# Substitutions in a minibinder against an RCK N-terminal domain-containing protein

The target was an RCK N-terminal domain-containing protein from Oceanospirillales.

Target sequence: MLSWLSRFKKEEIKKLIVIDIGYNSHHLSKALLEIGHYQIVAYIDEEPWNHLNLMNGAKIHYPSELLALAEKNDVDGVLKFEGEGWQPDDDCLAALAHLNIGYMALLKDLNIDEQINSVVQRLSSGG

Starting binder sequence: DVLDDFLSPEGVARLRALSREKKQSIIDWLQSFLRIYQRALRQNQSGSPRIIRMRRRVNAKIRKVRRLIAILRE

Co-folded model of the target and the binder:
Amino acid sequence: MLSWLSRFKKEEIKKLIVIDIGYNSHHLSKALLEIGHYQIVAYIDEEPWNHLNLMNGAKIHYPSELLALAEKNDVDGVLKFEGEGWQPDDDCLAALAHLNIGYMALLKDLNIDEQINSVVQRLSSGG
Amino acid sequence: DVLDDFLSPEGVARLRALSREKKQSIIDWLQSFLRIYQRALRQNQSGSPRIIRMRRRVNAKIRKVRRLIAILRE
């Protein structure tokens, strides 16, 4: 259905932060960008030589910058594959919850379509 | 280390068995790291012990990334 309302839906860009810059994070985030309703605000990585470099058009930031970036940019969700990369502590997770930011722990053994669906479902339910 | 896992004999066998499309996806990811690592070396050339150690770690990663790309392009 081509309607005037479909134009407004194109402006509903979901803003994401992706923890880790490994293959799974790179692959999923690239797929989400290609869908066209997502924006990667930042990647999170601990190594100093990665800091402020680009991956998929977004800058890599330190873990200590996560909460400020999430609040400043009105981030809708934070993605992390279980067992990969820097792990937020309980205080960080509580802070994300307080900001109504969805924290999405992803499973690398799911196929890419299932991973995408997990992100879509989490963000639809109020994340 | 993910690079070491890929470079094990079992990892290499798995990489060689991948479809052309999957191999290219991994190459694209590896090339992003190669650009990041090479920039880090250009921007950090002092003789301080900390920078020397960082450069050694980064060069080791570059060698592993290049080896993996070569395997995937066979």

Nothing was measured in the laboratory: all structures and effects on binding were predicted by a model.

## Ile36Arg

The first mutant replaced the binder's Ile36, which lay in helix 3 against target Asn50 and Asn53, with arginine. Predicted affinity was much lower, and the starting sequence remained the working design. The mutant could not be placed reliably on the target, perhaps because a long, charged side chain was difficult to bury at this site.

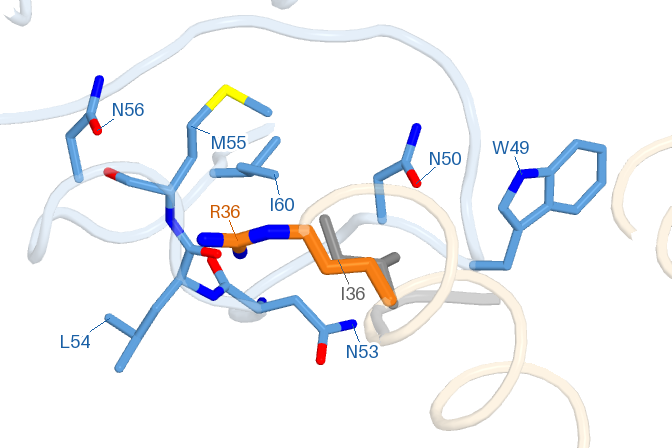
Ile36Arg laid onto the earlier design's pose, with the old side chain gray, the new one orange, and target Trp49, Asn50, Asn53, Leu54, Met55, Asn56 and Ile60 blue. Each close-up shows one of several predicted models, with close polar atoms joined by dashes; the text follows the consensus of the predictions, so the two can differ.

## Ile36Val and Tyr37Arg

Binder Ile36 was next shortened to valine, while Tyr37, which grazed target Trp49, became arginine. Computed binding fell sharply. No dependable binding mode emerged, and either the lost methyl group or the new charge could have been responsible.

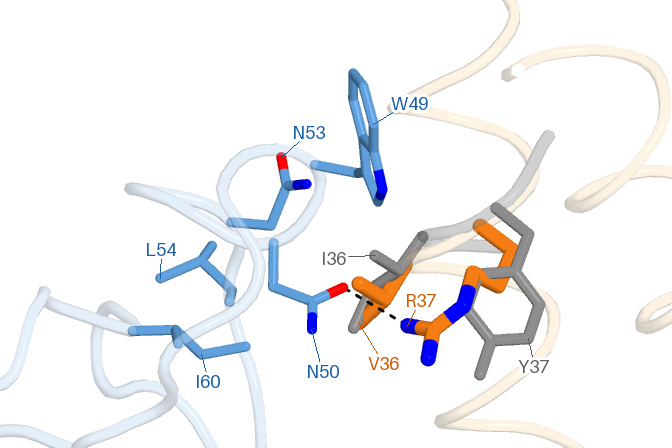
Ile36Val and Tyr37Arg with target Trp49, Asn50, Asn53, Leu54 and Ile60.

## Ile26Tyr and Val58Gly

Binder Ile26, resting on target Tyr23, became tyrosine, and Val58 in helix 4, which had no persistent target contact, became glycine. Predicted affinity was much higher, and both substitutions entered the working design.

Tyr26 still lay against target Tyr23, Gly58 brushed target Trp49, and binder Ile36 lost its packing with target Asn50. Pairing two aromatic rings may have helped, although the substitutions were not tested separately.

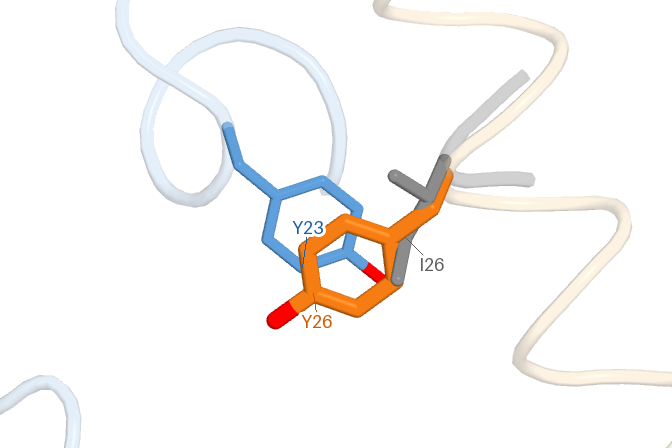
Ile26Tyr beside target Tyr23.

## Arg39Phe and Leu41Glu

In helix 3, Arg39 lightly touched target Asn53 and Leu54, and Leu41 just reached target Trp49. They became phenylalanine and glutamate, respectively. Computed binding was essentially unchanged, so neither was kept. Phe39 only skimmed target Asn53 and Glu41 made no lasting contact, suggesting that little had been gained or lost at the interface.

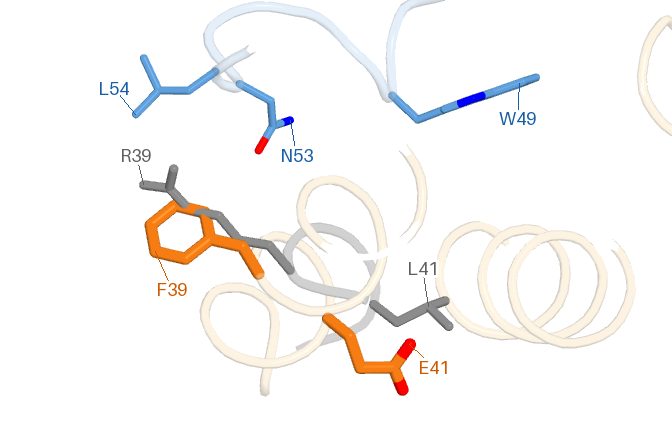
Arg39Phe and Leu41Glu with target Trp49, Asn53 and Leu54.

## Trp29Leu and Ser32Gln

Binder Trp29 hydrogen-bonded to the backbone of target Ile21 and packed against target Gly22, Tyr23 and His26, while binder Ser32 hydrogen-bonded to that histidine. Changing them to leucine and glutamine gave a much lower predicted affinity. The model found no convincing complex. Leucine lacks both the indole NH donor and the broad ring, a plausible cause, though Gln32 may have contributed.

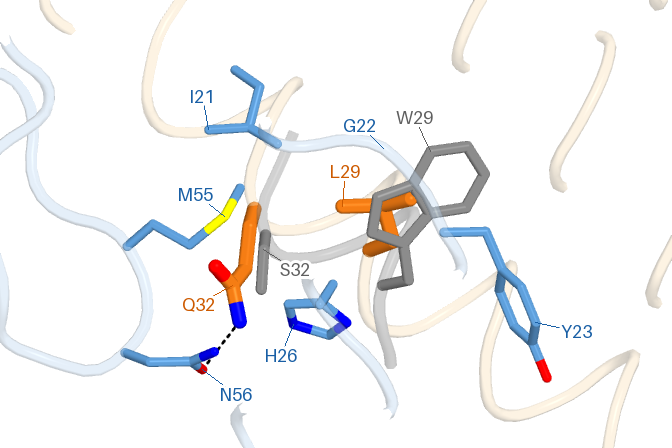
Trp29Leu and Ser32Gln with target Ile21, Gly22, Tyr23, His26, Met55 and Asn56.

## Trp29Ile

This mutant changed only binder Trp29, the partner of the target's Ile21 backbone, to isoleucine. Computed binding dropped steeply, and the binder's placement was uncertain. With Ser32 intact, the result implied that a hydrophobic side chain alone could not do the work of tryptophan.

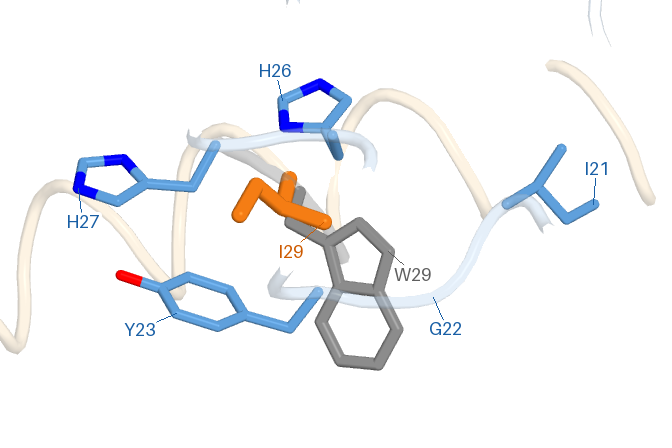
Trp29Ile laid onto the earlier design's pose, with target Ile21, Gly22, Tyr23, His26 and His27.

## Asp28Thr and Tyr37Arg

Binder Asp28, which formed a salt bridge with target Lys30, became threonine. Tyr37, by now packed against target Trp49, became arginine. Predicted affinity was far lower, with no trustworthy pose. Threonine cannot supply the negative charge and arginine removes an aromatic face, so either could have mattered.

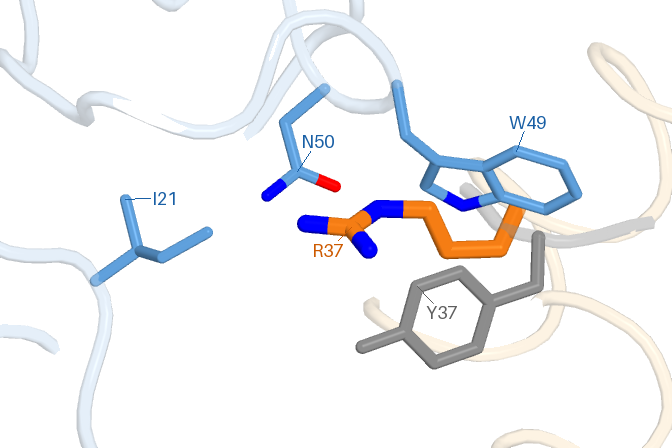
Tyr37Arg laid onto the earlier design's pose, with target Ile21, Trp49 and Asn50.

## Ser25Ala and Met54Leu

Alanine replaced binder Ser25, which hydrogen-bonded to target Tyr23 and His27, and leucine replaced Met54, which met target Trp49 from helix 4. Computed binding went down. Ala25 still packed against target Tyr23 and Leu54 against Trp49, but the serine's hydrogen bonds were gone. Their loss, or the exchange of flexible methionine for branched leucine, might explain the decline.

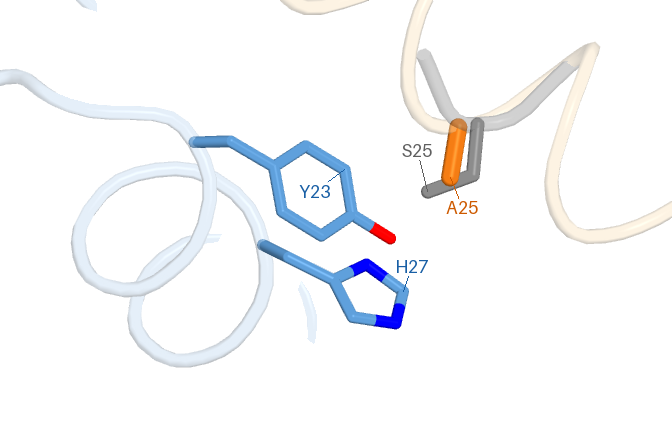
Ser25Ala with target Tyr23 and His27.

## Tyr26Phe and Arg39Ser

Binder Tyr26, lying on target Tyr23, became phenylalanine, and Arg39, at the fringe of target Asn53 and Leu54, became serine. The pair had lower predicted affinity. Phe26 kept the packing and Ser39 gained a hydrogen bond to target Asn53, so the contacts did not explain the result.

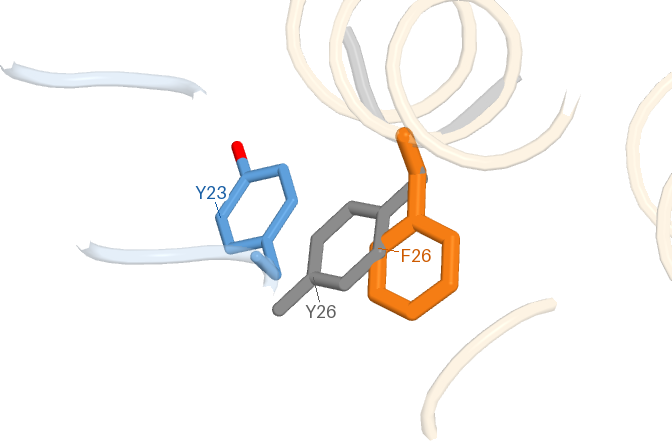
Tyr26Phe beside target Tyr23.

## Arg39Asn and Gly58Val

Here binder Arg39, only in glancing contact with target Asn53 and Leu54, became asparagine, and Gly58, which scarcely reached target Trp49, reverted to valine. Computed binding went up, and the working design took both substitutions.

Asn39 hydrogen-bonded to target Asn53, Val58 packed against target Trp49, and binder Ile36 regained target Asn50. Amides pair readily, and valine offers a nonpolar surface that glycine lacks, so both may have helped.

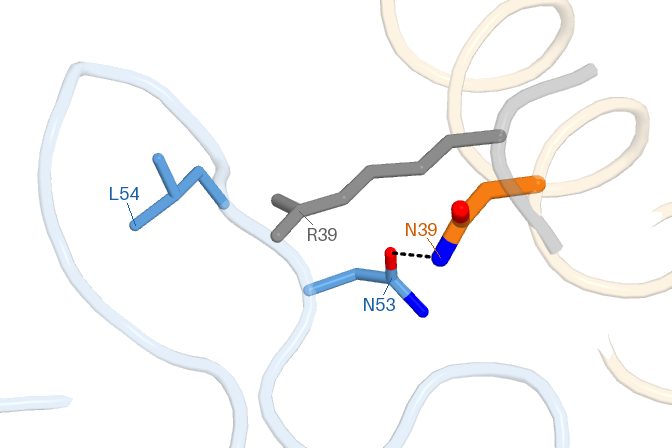
Arg39Asn with target Asn53 and Leu54.

## Ile36Gly and Arg57Phe

Binder Ile36, seated on target Asn50 and Asn53, became glycine, while Arg57 in helix 4, which grazed target Trp49, became phenylalanine. Predicted affinity was much lower.

Gly36 hardly reached target Asn53, and binder Asn39 lost its hydrogen bond to that residue. New contacts from binder Phe57, Ser25 and Phe33 to target Trp49, His27 and Met55, respectively, did not compensate. Glycine probably left a gap and may have loosened the helix, although its effect was not isolated.

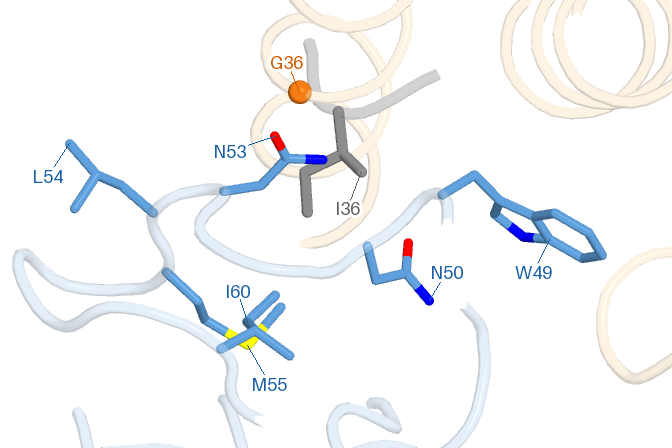
Ile36Gly with target Trp49, Asn50, Asn53, Leu54, Met55 and Ile60.

## Trp29Leu and Met54Leu

Leucine replaced both binder Trp29, bonded to the target's Ile21 backbone, and Met54, which leaned on target Trp49. A large fall in computed binding followed.

Leu29 preserved the packing with target Gly22, Tyr23 and His26 but not the hydrogen bond, and Leu54 had no consistent target contact. Target Tyr23 also lost its packing with binder Lys22 and its hydrogen bond with Ser25. Both helices thus seemed to have lost some of their hold.

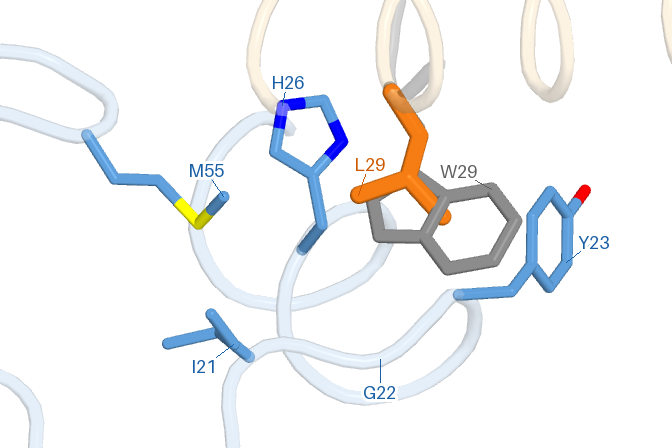
Trp29Leu with target Ile21, Gly22, Tyr23, His26 and Met55.

## Tyr26Arg

Binder Tyr26, the aromatic neighbor of target Tyr23, was changed to arginine. Predicted affinity was lower. Arg26 still lay against Tyr23 and binder Ser25 gained a hydrogen bond to target His27, but binder Lys22 no longer packed against Tyr23. A flexible cation may have matched the ring less well than tyrosine, or repelled the nearby lysine.

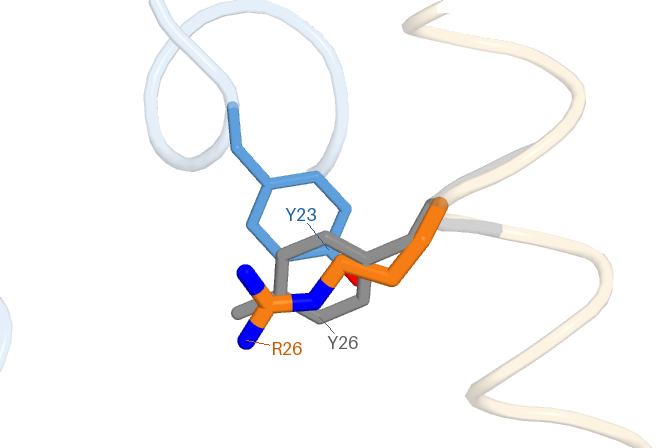
Tyr26Arg beside target Tyr23.

## Ile36Trp and Arg57Phe

Tryptophan took the place of binder Ile36 on target Asn50 and Asn53, and phenylalanine that of Arg57 at the edge of target Trp49. Computed binding went down.

Trp36 spread across target Ile21, Asn53, Leu54, Met55 and Ile60 and hydrogen-bonded to the Leu54 backbone, while Phe57 packed against Trp49. However, binder Asn39 lost its bond to target Asn53, and Val58 its packing with Trp49. In the same Phe57 background, tryptophan cost less than glycine had, but its bulk may have displaced neighboring contacts.

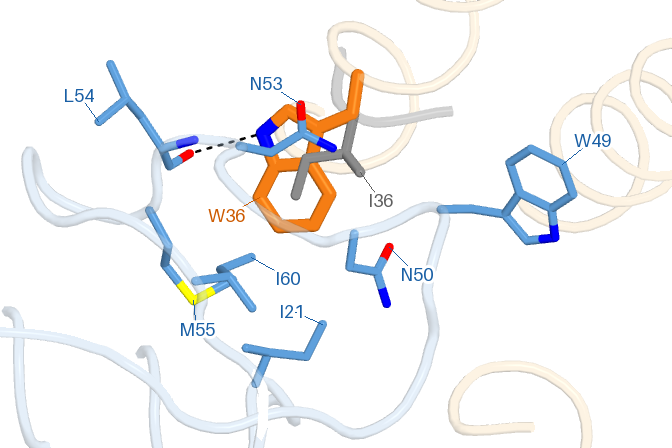
Ile36Trp with target Ile21, Trp49, Asn50, Asn53, Leu54, Met55 and Ile60.

## Trp29Thr

Binder Trp29, with its backbone hydrogen bond and its packing across target Gly22, Tyr23 and His26, became threonine. Predicted affinity was far lower, and no reliable arrangement was found. Threonine can donate a hydrogen bond, but it was presumably too short to reach target Ile21 or cover the same surface.

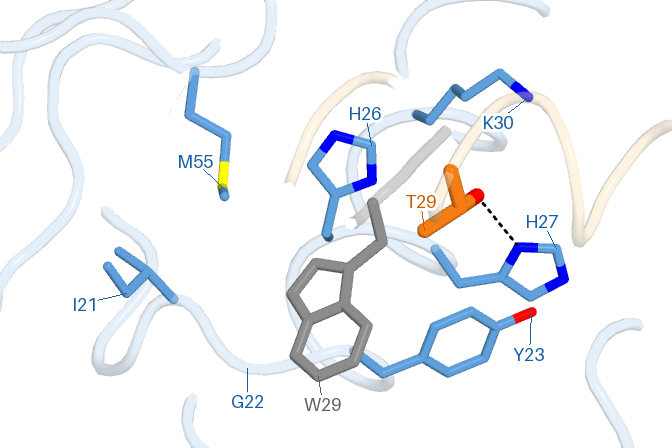
Trp29Thr with target Ile21, Gly22, Tyr23, His26, His27, Lys30 and Met55.

## Phe33Leu

Binder Phe33, which rested on target Ile21 one helical turn from Ile36, became leucine. Computed binding rose sharply, and the substitution joined the working design.

Leu33 itself only brushed target Ile21 and Met55, but binder Ile36 gained packing with target Leu54, Met55 and Ile60. The smaller side chain apparently let its neighbor settle onto this hydrophobic patch, an example of how a substitution can act through another residue.

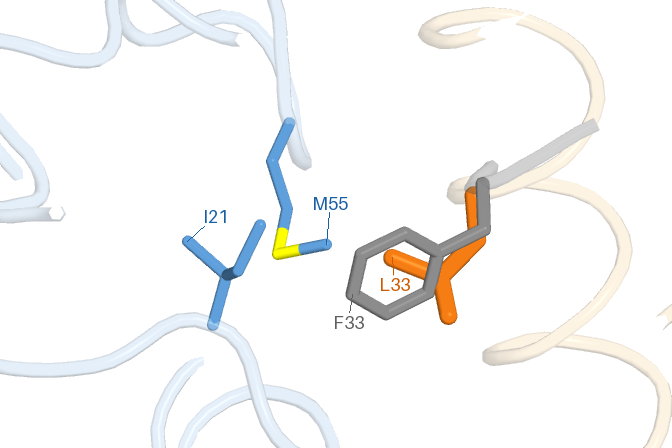
Phe33Leu with target Ile21 and Met55.

## Lys22Glu and Ser25Ala

Binder Lys22 and Ser25 both lay against target Tyr23, with the serine also hydrogen-bonding to it. They became glutamate and alanine. Predicted affinity stayed about level, and the pair was not adopted.

Glu22 had no stable contact, while Ala25 kept only the packing. The hydroxyl seemed dispensable here, hinting that Met54Leu had contributed to the earlier decline with Ser25Ala, although the backgrounds differed.

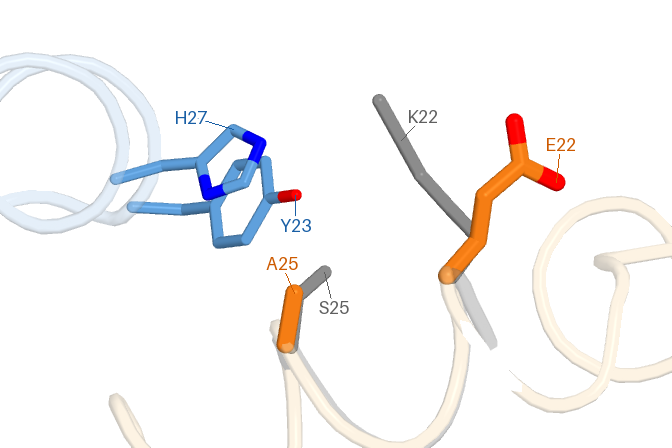
Ser25Ala and Lys22Glu with target Tyr23 and His27.

## Trp29Met

Methionine was substituted for binder Trp29, which still hydrogen-bonded to the target's Ile21 backbone. Computed binding went far down.

Met29 packed against target Gly22, Tyr23 and His26 without that bond. Binder Ser32 gained a hydrogen bond to target His26 and Leu33 packed against Ile21. Meanwhile, target Tyr23 lost its Lys22 packing and Ser25 bond, and binder Ile36 lost target Ile60. As with the other replacements, the likely deficit was the indole's combination of a rigid face and a well-placed donor.

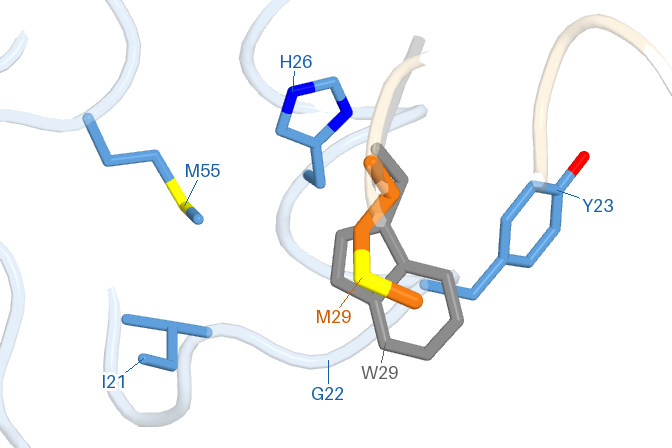
Trp29Met with target Ile21, Gly22, Tyr23, His26 and Met55.

## Lys22Gln

Binder Lys22, lying alongside target Tyr23, became glutamine. Predicted affinity hardly moved, and the working design kept lysine. Gln22 made only faint contact with Tyr23, which suggested, as Glu22 had, that packing from this position contributed little.

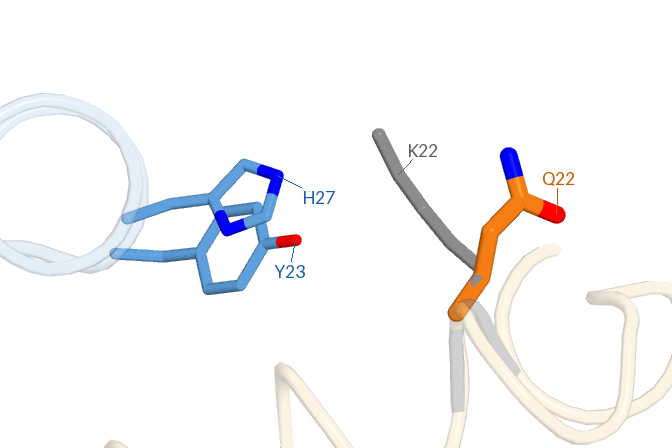
Lys22Gln with target Tyr23 and His27.

## The final design and what the target wants

The best design overall carried Ile26Tyr, Phe33Leu and Arg39Asn, with position 58 back at its original valine. Its modelled interface was confident, and its predicted affinity was much higher than that of the start.

Final binder sequence: DVLDDFLSPEGVARLRALSREKKQSYIDWLQSLLRIYQNALRQNQSGSPRIIRMRRRVNAKIRKVRRLIAILRE

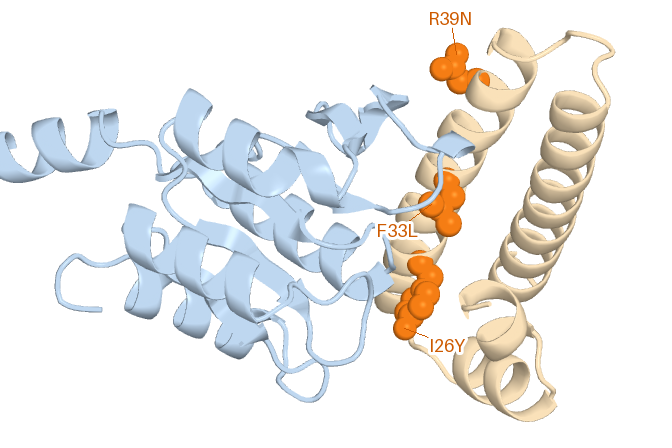
The final complex, with the target pale blue, the binder pale orange, and side chains that differ from the start as orange spheres.

The predictions favored a binder anchored by two residues of helix 3. Position 29 needed tryptophan, which bonded to the target's Ile21 backbone and covered Gly22, Tyr23 and His26. Position 36 did best with isoleucine, set against target Asn50, Asn53, Leu54, Met55 and Ile60. Leucine was strongly preferred to phenylalanine at binder position 33, probably because it gave Ile36 room.

Around these anchors, the favored binder placed Tyr26 against target Tyr23, an acidic Asp28 opposite target Lys30, and the Asn39 amide on target Asn53. Binder Tyr37, Ala40, Met54, Arg57, Val58 and Lys61 surrounded target Trp49. Apart from Tyr26, these residues were changed only in pairs or not at all, so their individual importance was less certain. Binder position 22 tolerated change.

The predictions argued against leucine, isoleucine, methionine or threonine at binder position 29, and against arginine at 26 or 36. They also disfavored the double mutants with glycine, valine or tryptophan at 36 or arginine at 37. Added contacts did not ensure higher predicted affinity when existing ones were lost in exchange.